Engineer: The target is a DUF6916 domain-containing protein from a Pseudomonadota bacterium, and the sequence I have may be only one domain of it. The binder is a nanobody, a single antibody domain that usually grips its target through three loops, CDR1 to CDR3.

Target sequence: MIDQLQKNSFEPHLHTIFTIHPEGVEEPVEVTLVEVVGSESKAMTQFSALFKAAAGVFLPQGTYRIGHKQMGKHDLFLVPVVDTEGGADPLYQAAFSRLNNTNDKK

Starting nanobody: QVQLQESGGGLVQAGGSLRLSCAASEHISSLNAMGWFRQAPGKEREFVAAIFSSVGITYYADSVKGRFTISRDNAKRTQYLQMSSLKPEDTAVYYCAAIAPSRIYLTAEYVDYWGQGTQVTVSS

Predicted structure:
């Protein structure tokens, strides 16, 4: 069975530290999960996870191996995003979008 | 090697405005980030502002937020620091800084390229 990340995979870990291992960088980059938002319909699951890095950290857009003590390691596509609340720390979004099985209610 | 050259420093009265320029010897879109640091006499070099080259997102130190604006002109290979509402505590040598594409930290320890600095003096 392929284990898919869900909105509720992230929600218990709000405000906890994740580690990013960029290629060519000796030390892992620590980020904090600060937001998980999403909506669900019968046809589609959509959610995003928002990570905050320390000031001065600039990760180019791309796929990174991300680790968490309880969630394990996952490859996530991260996109730098603007903090609409005017914060100074860099923010990175992982967005998840997939079609649901229309007859699968569990 | 990327060479950075600042200009636009000078003497200005408190409340005034000044625009610094930093010309780069290479296209600034080929750098991961560019920014400005400043150093007052007897103090450590401190972060002022940065621009993330690929996406154009900007970041500011709390002490300058709302007063300073970083921008860029890729065609001229130049970044700018527009400084407004200047205060005597903004007096410092301002340094242009940049990091290479493989670098992810724009902190004083990890900057790959520094300019020579330009003096900004704000009189009361």

What does the site look like?

Analyst: It is mostly loops, with a little strand. One stretch runs from Ala55 to Pro60 and has Phe58 at its heart. Around it lie Pro22, Val25, Glu27 and Val29, then Pro80 to Val82, then Glu85 to Pro90. The surface is largely greasy, with acidic residues at Glu27, Glu85 and Asp89. Numbers simply count along each chain, so the nanobody's do not follow an antibody numbering scheme. The structures are computed, and so is the direction of every binding change; no measurement confirms either.

Engineer: Then the starting design is the reference. The first variant carries Phe52→His in CDR2 with Arg103→Glu and Tyr105→Ser in CDR3. Is it an upgrade over the reference for binding?

Analyst: No, it's a predicted downgrade, and the reference stands. In the reference, binder Phe52 lies against target Phe58, Leu59, Pro60 and Pro80, and Tyr105 rests on Val57. Arg103 has no lasting contact. The variant has no reliable modelled placement for the new residues. Histidine and serine are more polar than the rings they replace, which probably suits this greasy surface less well, but the mutations can't be separated.

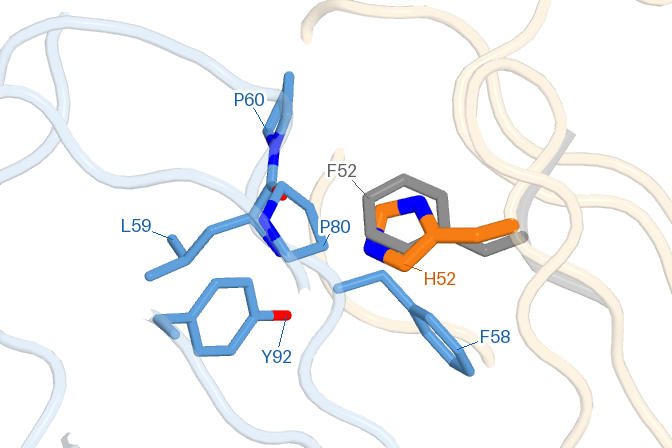
Close-up of Phe52→His near target Phe58, Leu59, Pro60, Pro80 and Tyr92, with the old side chain gray, the new one orange and the target's residues blue. The close-ups each come from a single predicted structure, whose polar contacts are dashed; the text goes by what most predictions agree on, which may be fewer bonds.

Engineer: Next is a single mutation in CDR3, Leu106→Glu. I've been asked to check this one: is it a better binder than the reference?

Analyst: No, it's predicted to be a much poorer binder, so the reference is unchanged. Leu106 does two jobs: its backbone hydrogen-bonds with the backbone of target Gly56, and its side chain sits against Phe58. With glutamate, the model gives no dependable pose. The likely reason is charge, since a negative side chain is a poor partner for the ring of Phe58.

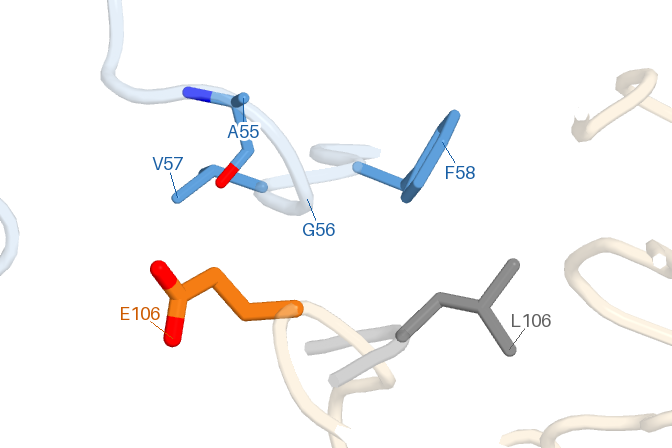
Close-up of Leu106→Glu, laid onto the earlier design's pose, with target Ala55, Gly56, Val57 and Phe58.

Engineer: Now Phe52→Tyr and Ile57→Ala in CDR2, together with Tyr105→Ser in CDR3. Could they cost the binder some of its grip on the target?

Analyst: Yes, the grip is expected to loosen badly, and the reference stays. Ile57 normally covers target Pro80, Val81 and Val82, while Phe52 and Tyr105 cover the Phe58 and Val57 region. None of the replacements gets a trustworthy position. Alanine and serine are much smaller than what they replace, so lost greasy contact is a plausible cause. The share of each mutation remains unknown.

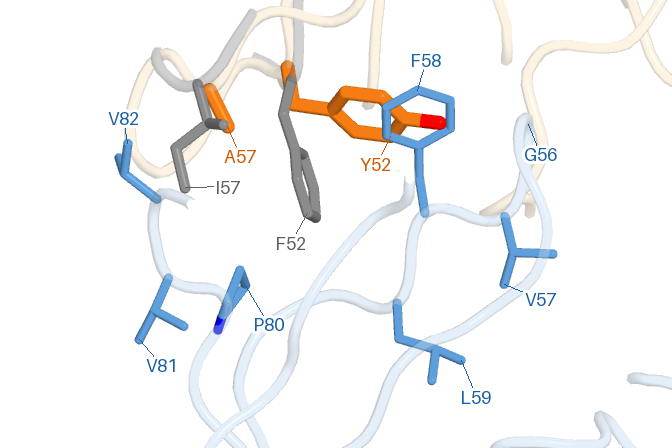
Close-up of Phe52→Tyr and Ile57→Ala, laid onto the earlier design's pose, with target residues including Phe58, Pro80, Val81 and Val82.

Engineer: Ile28→Leu is a single, conservative mutation in CDR1. Gain, loss or no change?

Analyst: A predicted loss, though not a drastic one, and the reference holds. Ile28 has no steady contact with the target to begin with, and Leu28 has no well-defined pose. The contacts therefore don't explain the result.

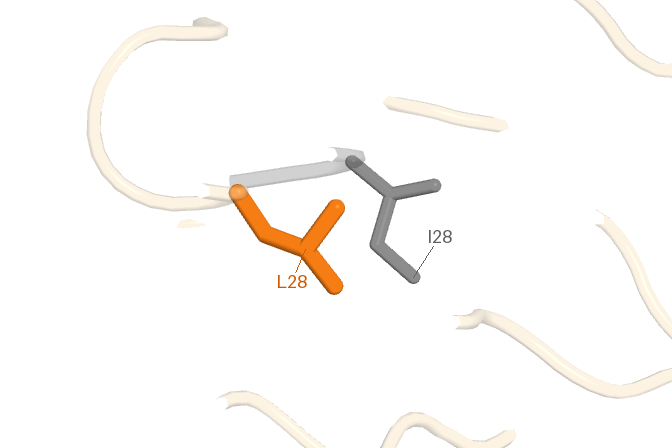
Close-up of Ile28→Leu, with no target residue close enough to be drawn.

Engineer: The next variant combines Tyr59→Val in CDR2 with Ile104→Leu and Leu106→Phe in CDR3. Will it let the binder engage the target more strongly?

Analyst: No, far less strongly, by prediction, so nothing is carried forward. Tyr59 touches target Phe58, Asp89 and Pro90. Ile104 nestles among Val25, Phe58 and Leu59 and also pairs backbone to backbone with Phe58. Leu106 adds its Gly56 and Phe58 contacts. The model can't place the new trio with any certainty. All three replacements are still greasy, so size and shape may matter here as well as polarity, but this variant can't say at which position.

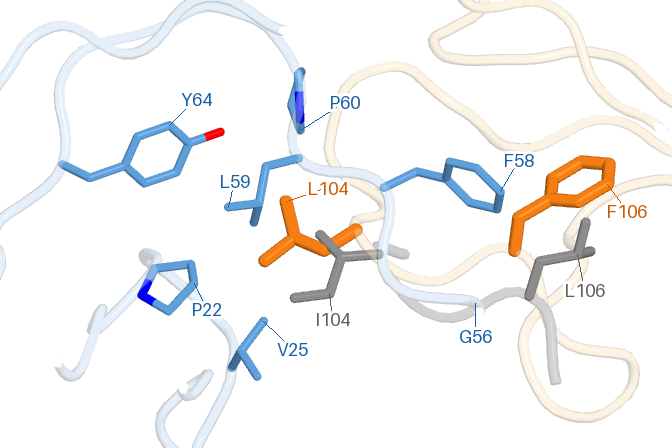
Close-up of Ile104→Leu and Leu106→Phe, with target residues including Val25, Gly56, Phe58 and Leu59.

Engineer: Tyr105→Phe comes alone, in CDR3. Is it an upgrade over the reference?

Analyst: No, it's a predicted sideways move, and the reference keeps Tyr105. The tyrosine rests on target Val57; the phenylalanine still does, and reaches Val29 too. The two side chains differ only by a hydroxyl, so the ring probably does most of the work.

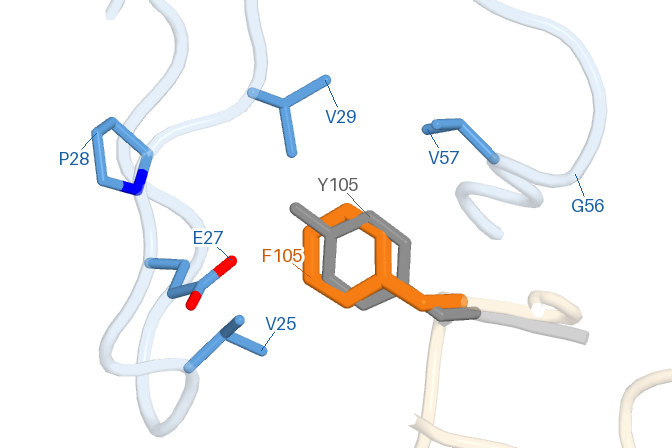
Close-up of Tyr105→Phe, with target residues including Val25, Glu27, Val29 and Val57.

Engineer: That same Tyr105→Phe returns with Phe52→Asn in CDR2 and Tyr110→Lys in CDR3. Is this variant a better binder than the reference?

Analyst: Yes, it's the better binder by prediction, and all three mutations pass into the new reference. Asn52 keeps only the Phe58 part of Phe52's broader contact, and Phe105 still lies on Val57. Tyr110 has no steady contact, whereas Lys110 forms a salt bridge with target Glu27. That pairing of opposite charges is an attractive explanation. Tyr105→Phe alone is neutral, but nothing here separates the lysine's effect from the asparagine's.

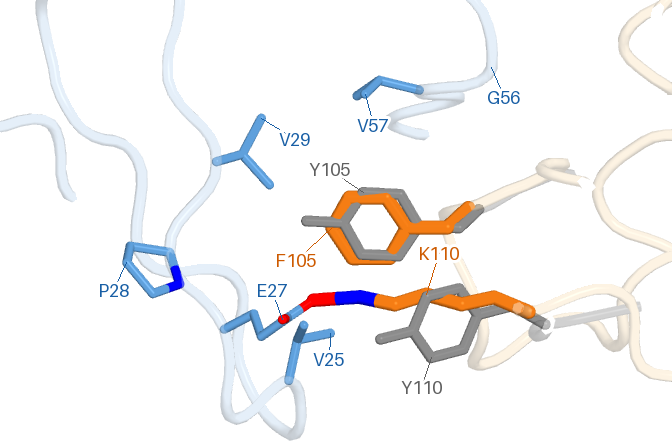
Close-up of Tyr105→Phe and Tyr110→Lys, with target residues including Glu27, Val29 and Val57.

Engineer: From that reference, the next mutations are Tyr59→Trp in CDR2, and Ile104→Met and Lys110→Arg in CDR3. Could they cost the binder some of its grip?

Analyst: Yes, the grip is predicted to loosen greatly, and the reference stays put. Tyr59 now touches target Phe58 and Pro90, Ile104 keeps its greasy pocket and backbone pairing, and Lys110 holds Glu27. No replacement has a convincing pose. Arginine keeps the positive charge, so losing the charge itself can't be the explanation. Tryptophan and methionine change the shape of the greasy contacts, which may matter more, but the three effects remain tangled.

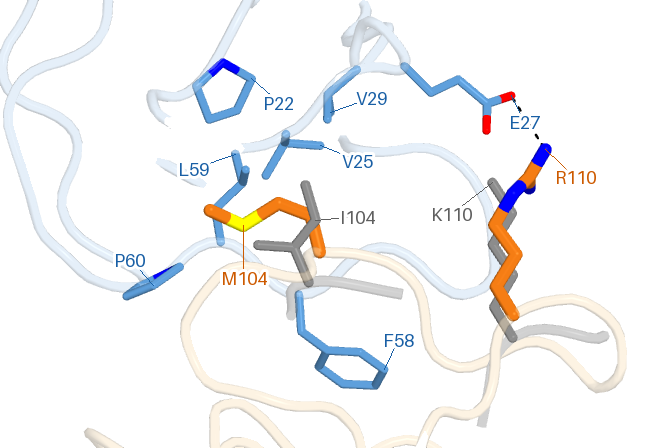
Close-up of Ile104→Met and Lys110→Arg, with target residues including Val25, Glu27, Phe58 and Leu59.

Engineer: Asn32→Trp and Ala33→Leu in CDR1 come with Tyr59→Glu in CDR2. Gain, loss or no change?

Analyst: A large predicted loss, with no change of reference. Asn32's side chain hydrogen-bonds to the backbone of target Phe58, Ala33 sits against the same phenylalanine, and Tyr59 touches it along with Pro90. The model finds no settled arrangement for the variant. Tryptophan and leucine are bulkier than the residues they replace, and glutamate brings a negative charge near Asp89, so crowding and repulsion are both possible. No single mutation can be blamed.

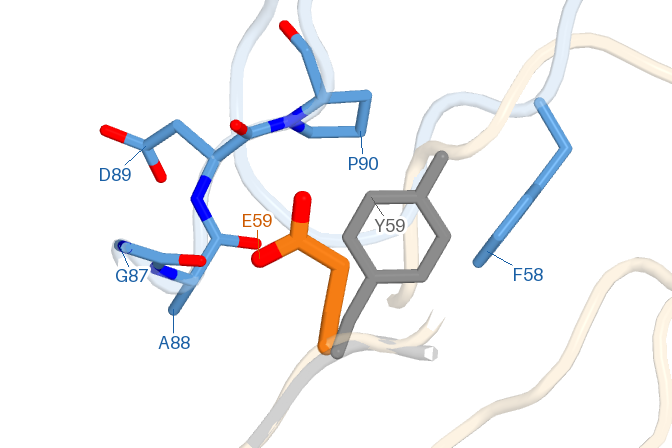
Close-up of Tyr59→Glu, laid onto the earlier design's pose, with target residues including Phe58, Ala88, Asp89 and Pro90.

Engineer: Ala33→Phe in CDR1 is paired with Ile57→Met and Tyr59→Met in CDR2. Will this variant engage the target more strongly?

Analyst: No, much less strongly, according to the prediction, and the reference remains. Ala33 and Tyr59 both meet Phe58, while Ile57 covers Pro80, Val81 and Val82. The new side chains have no secure modelled positions. All of them are greasy, so greasiness alone evidently isn't enough; a poor fit in size or shape is the likelier problem, at one position or several.

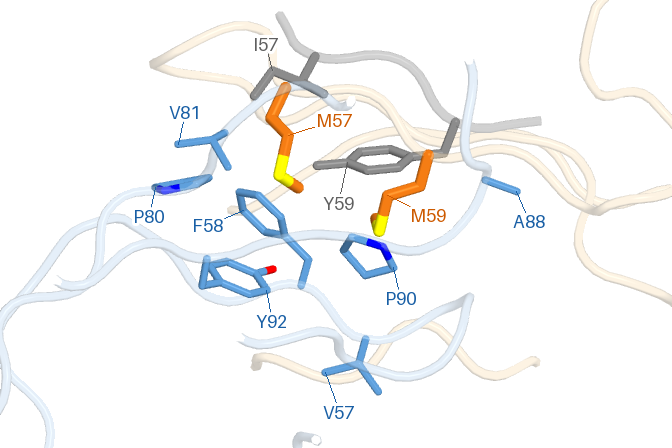
Close-up of Ile57→Met and Tyr59→Met, with target residues including Phe58, Pro80, Val81 and Pro90.

Engineer: Val55→Thr is a single CDR2 mutation. Is it an upgrade over the reference?

Analyst: Yes, it's a predicted upgrade, and Thr55 joins the reference. Val55 only grazes target Pro80, while Thr55 makes a proper contact with it. Nearby, the backbone of binder Tyr60 gains hydrogen bonds with the backbones of Gly87 and Ala88. The two side chains are similar in size, so the benefit may come from this broader settling of the loop.

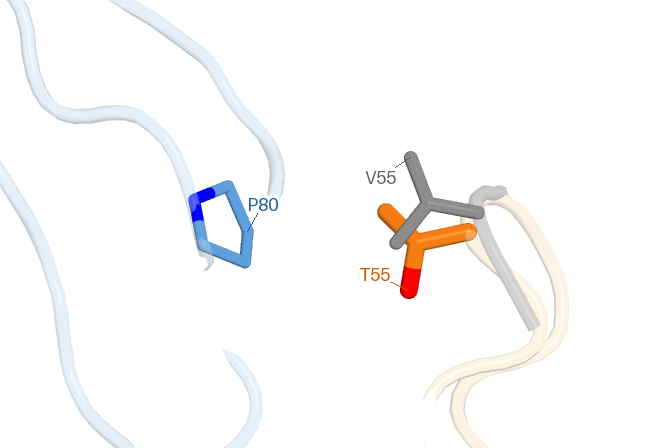
Close-up of Val55→Thr beside target Pro80.

Engineer: Leu106→Phe now appears alone in CDR3. Is it a better binder than the reference?

Analyst: No, it's a far poorer binder by prediction, and Leu106 stays. Phe106 keeps the backbone pairing with target Gly56 and still touches Phe58, and Phe105 even gains Val25. Elsewhere, though, Asn52 loses Phe58, Tyr60 loses its backbone bond with Gly87, and Lys65 loses a side-chain hydrogen bond to the backbone of Glu85. The bulkier ring may disturb the wider fit. This also makes Leu106→Phe a likely contributor to the earlier loss it shared with Tyr59→Val and Ile104→Leu.

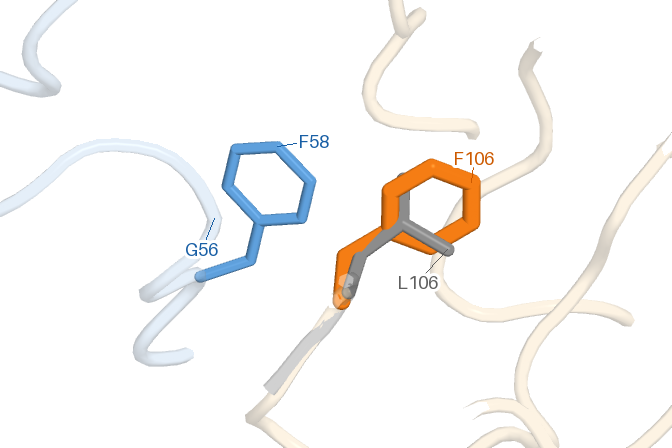
Close-up of Leu106→Phe, with target Gly56 and Phe58.

Engineer: Ala50→Asp is another single mutation, in CDR2. Could it cost the binder some of its grip?

Analyst: Yes, a great deal of it, by prediction, and the reference is kept. Ala50 is a small residue resting on target Phe58. Asp50 has no pose worth relying on. Aspartate is larger and negatively charged, and a charge facing that greasy ring is probably costly.

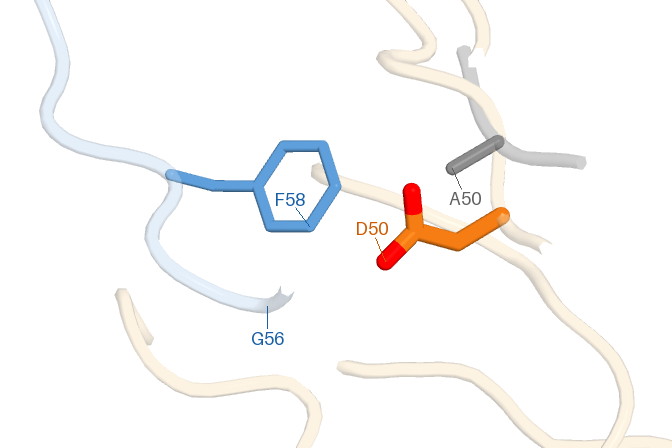
Close-up of Ala50→Asp, with target Gly56 and Phe58.

Engineer: The next variant has Tyr59→Pro in CDR2, with Ile104→Val and Leu106→Pro in CDR3. Gain, loss or no change?

Analyst: A severe predicted loss, so the reference doesn't move. Tyr59 here touches target Phe58, Ala88 and Pro90, and both Ile104 and Leu106 pair their backbones with the target's. The replacements can't be placed with assurance. Proline fits poorly into hydrogen-bonded backbone, so Leu106→Pro may well break the Gly56 pairing, but its share of the loss isn't isolated.

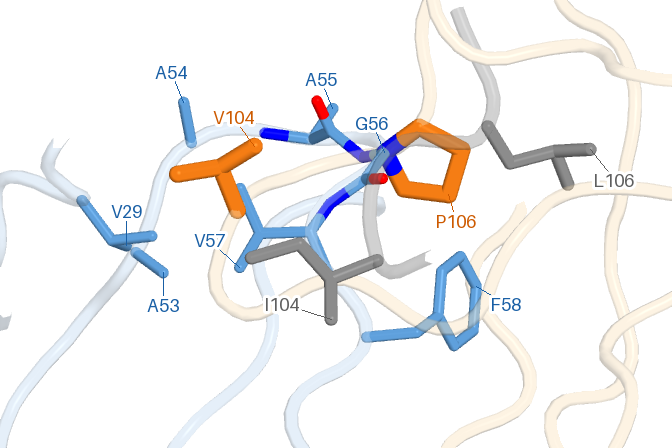
Close-up of Ile104→Val and Leu106→Pro, laid onto the earlier design's pose, with target residues including Val29, Gly56, Val57 and Phe58.

Engineer: Asn52→Asp and Ile57→Glu in CDR2 are joined by Phe105→Tyr in CDR3. Will the binder engage the target more strongly?

Analyst: No, far less strongly, the prediction says, and the reference is retained. Asn52 meets target Phe58, Ile57 covers Pro80, Val81 and Val82, and Phe105 touches Glu27, Val29 and Val57. The variant's contacts can't be modelled reliably. Two new negative charges on a greasy, partly acidic surface are the likeliest trouble. The opposite swap, Tyr105→Phe, is neutral in the starting design, which makes Tyr105 a less obvious culprit.

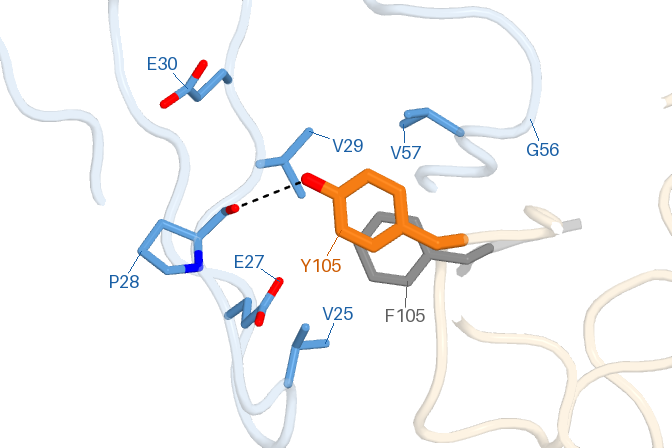
Close-up of Phe105→Tyr, with target residues including Val25, Glu27, Val29 and Val57.

Engineer: Leu31→Phe in CDR1, Ser54→Ala in CDR2 and Ala108→Pro in CDR3 come together. Is this variant an upgrade over the reference?

Analyst: Yes, it's a predicted upgrade, and all three mutations are carried forward. None of these positions has a steady target contact before or after, so the interface doesn't explain the gain. An indirect effect on the loops is possible, but that is a guess, and the credit can't be divided.

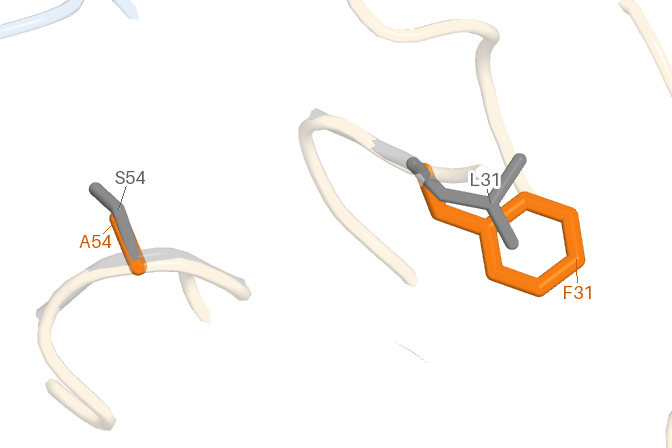
Close-up of Leu31→Phe and Ser54→Ala, with no target residue close enough to be drawn.

Engineer: Which design finishes as the overall best?

Analyst: This last one. It is predicted to bind far better than the starting design, and its modelled interface is well defined. Whether it really binds is unknown.

Final nanobody: QVQLQESGGGLVQAGGSLRLSCAASEHISSFNAMGWFRQAPGKEREFVAAINSATGITYYADSVKGRFTISRDNAKRTQYLQMSSLKPEDTAVYYCAAIAPSRIFLTPEKVDYWGQGTQVTVSS

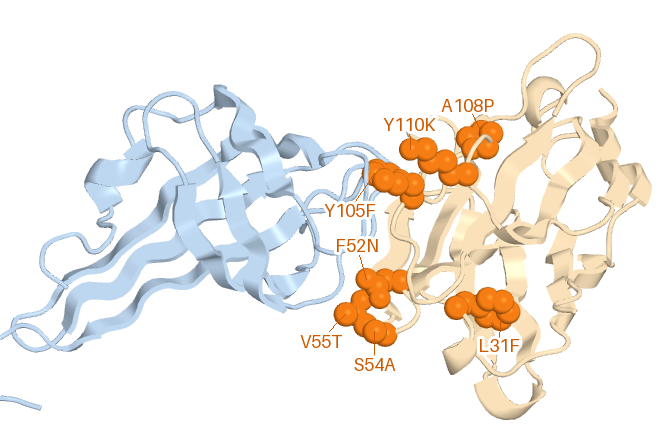
The whole final complex, with the target pale blue, the binder pale orange and the side chains that differ from the start shown as orange spheres.

Engineer: So what does this target want from a binder?

Analyst: The predictions favor a snug, mostly greasy surface built around target Phe58. Leu106 is the clearest position: glutamate and phenylalanine each do badly there alone, so keep a mid-sized greasy side chain and the backbone pairing with Gly56. At position 50, keep alanine and avoid aspartate.

Ile104, Ile57, Tyr59, Ala33 and Asn32 also look worth preserving. Ile104 fills the space by Val25, Phe58 and Leu59; Ile57 covers Pro80 to Val82; Tyr59 spans Phe58 to Pro90. Ala33 is small against Phe58, and Asn32 bonds to its backbone. Every change at these positions sits in a losing variant, but always alongside others, so the evidence is suggestive rather than clean.

Position 105 wants an aromatic ring, with tyrosine and phenylalanine about equal in the one direct comparison. Threonine at 55 is favored for its contact with Pro80. Lysine at 110 makes sense opposite Glu27, and asparagine at 52 is tolerated in a winning combination, though neither is proven alone.

Above all, the predictions advise against putting negative charge on the greasy surface, and against assuming that a bigger greasy side chain grips better.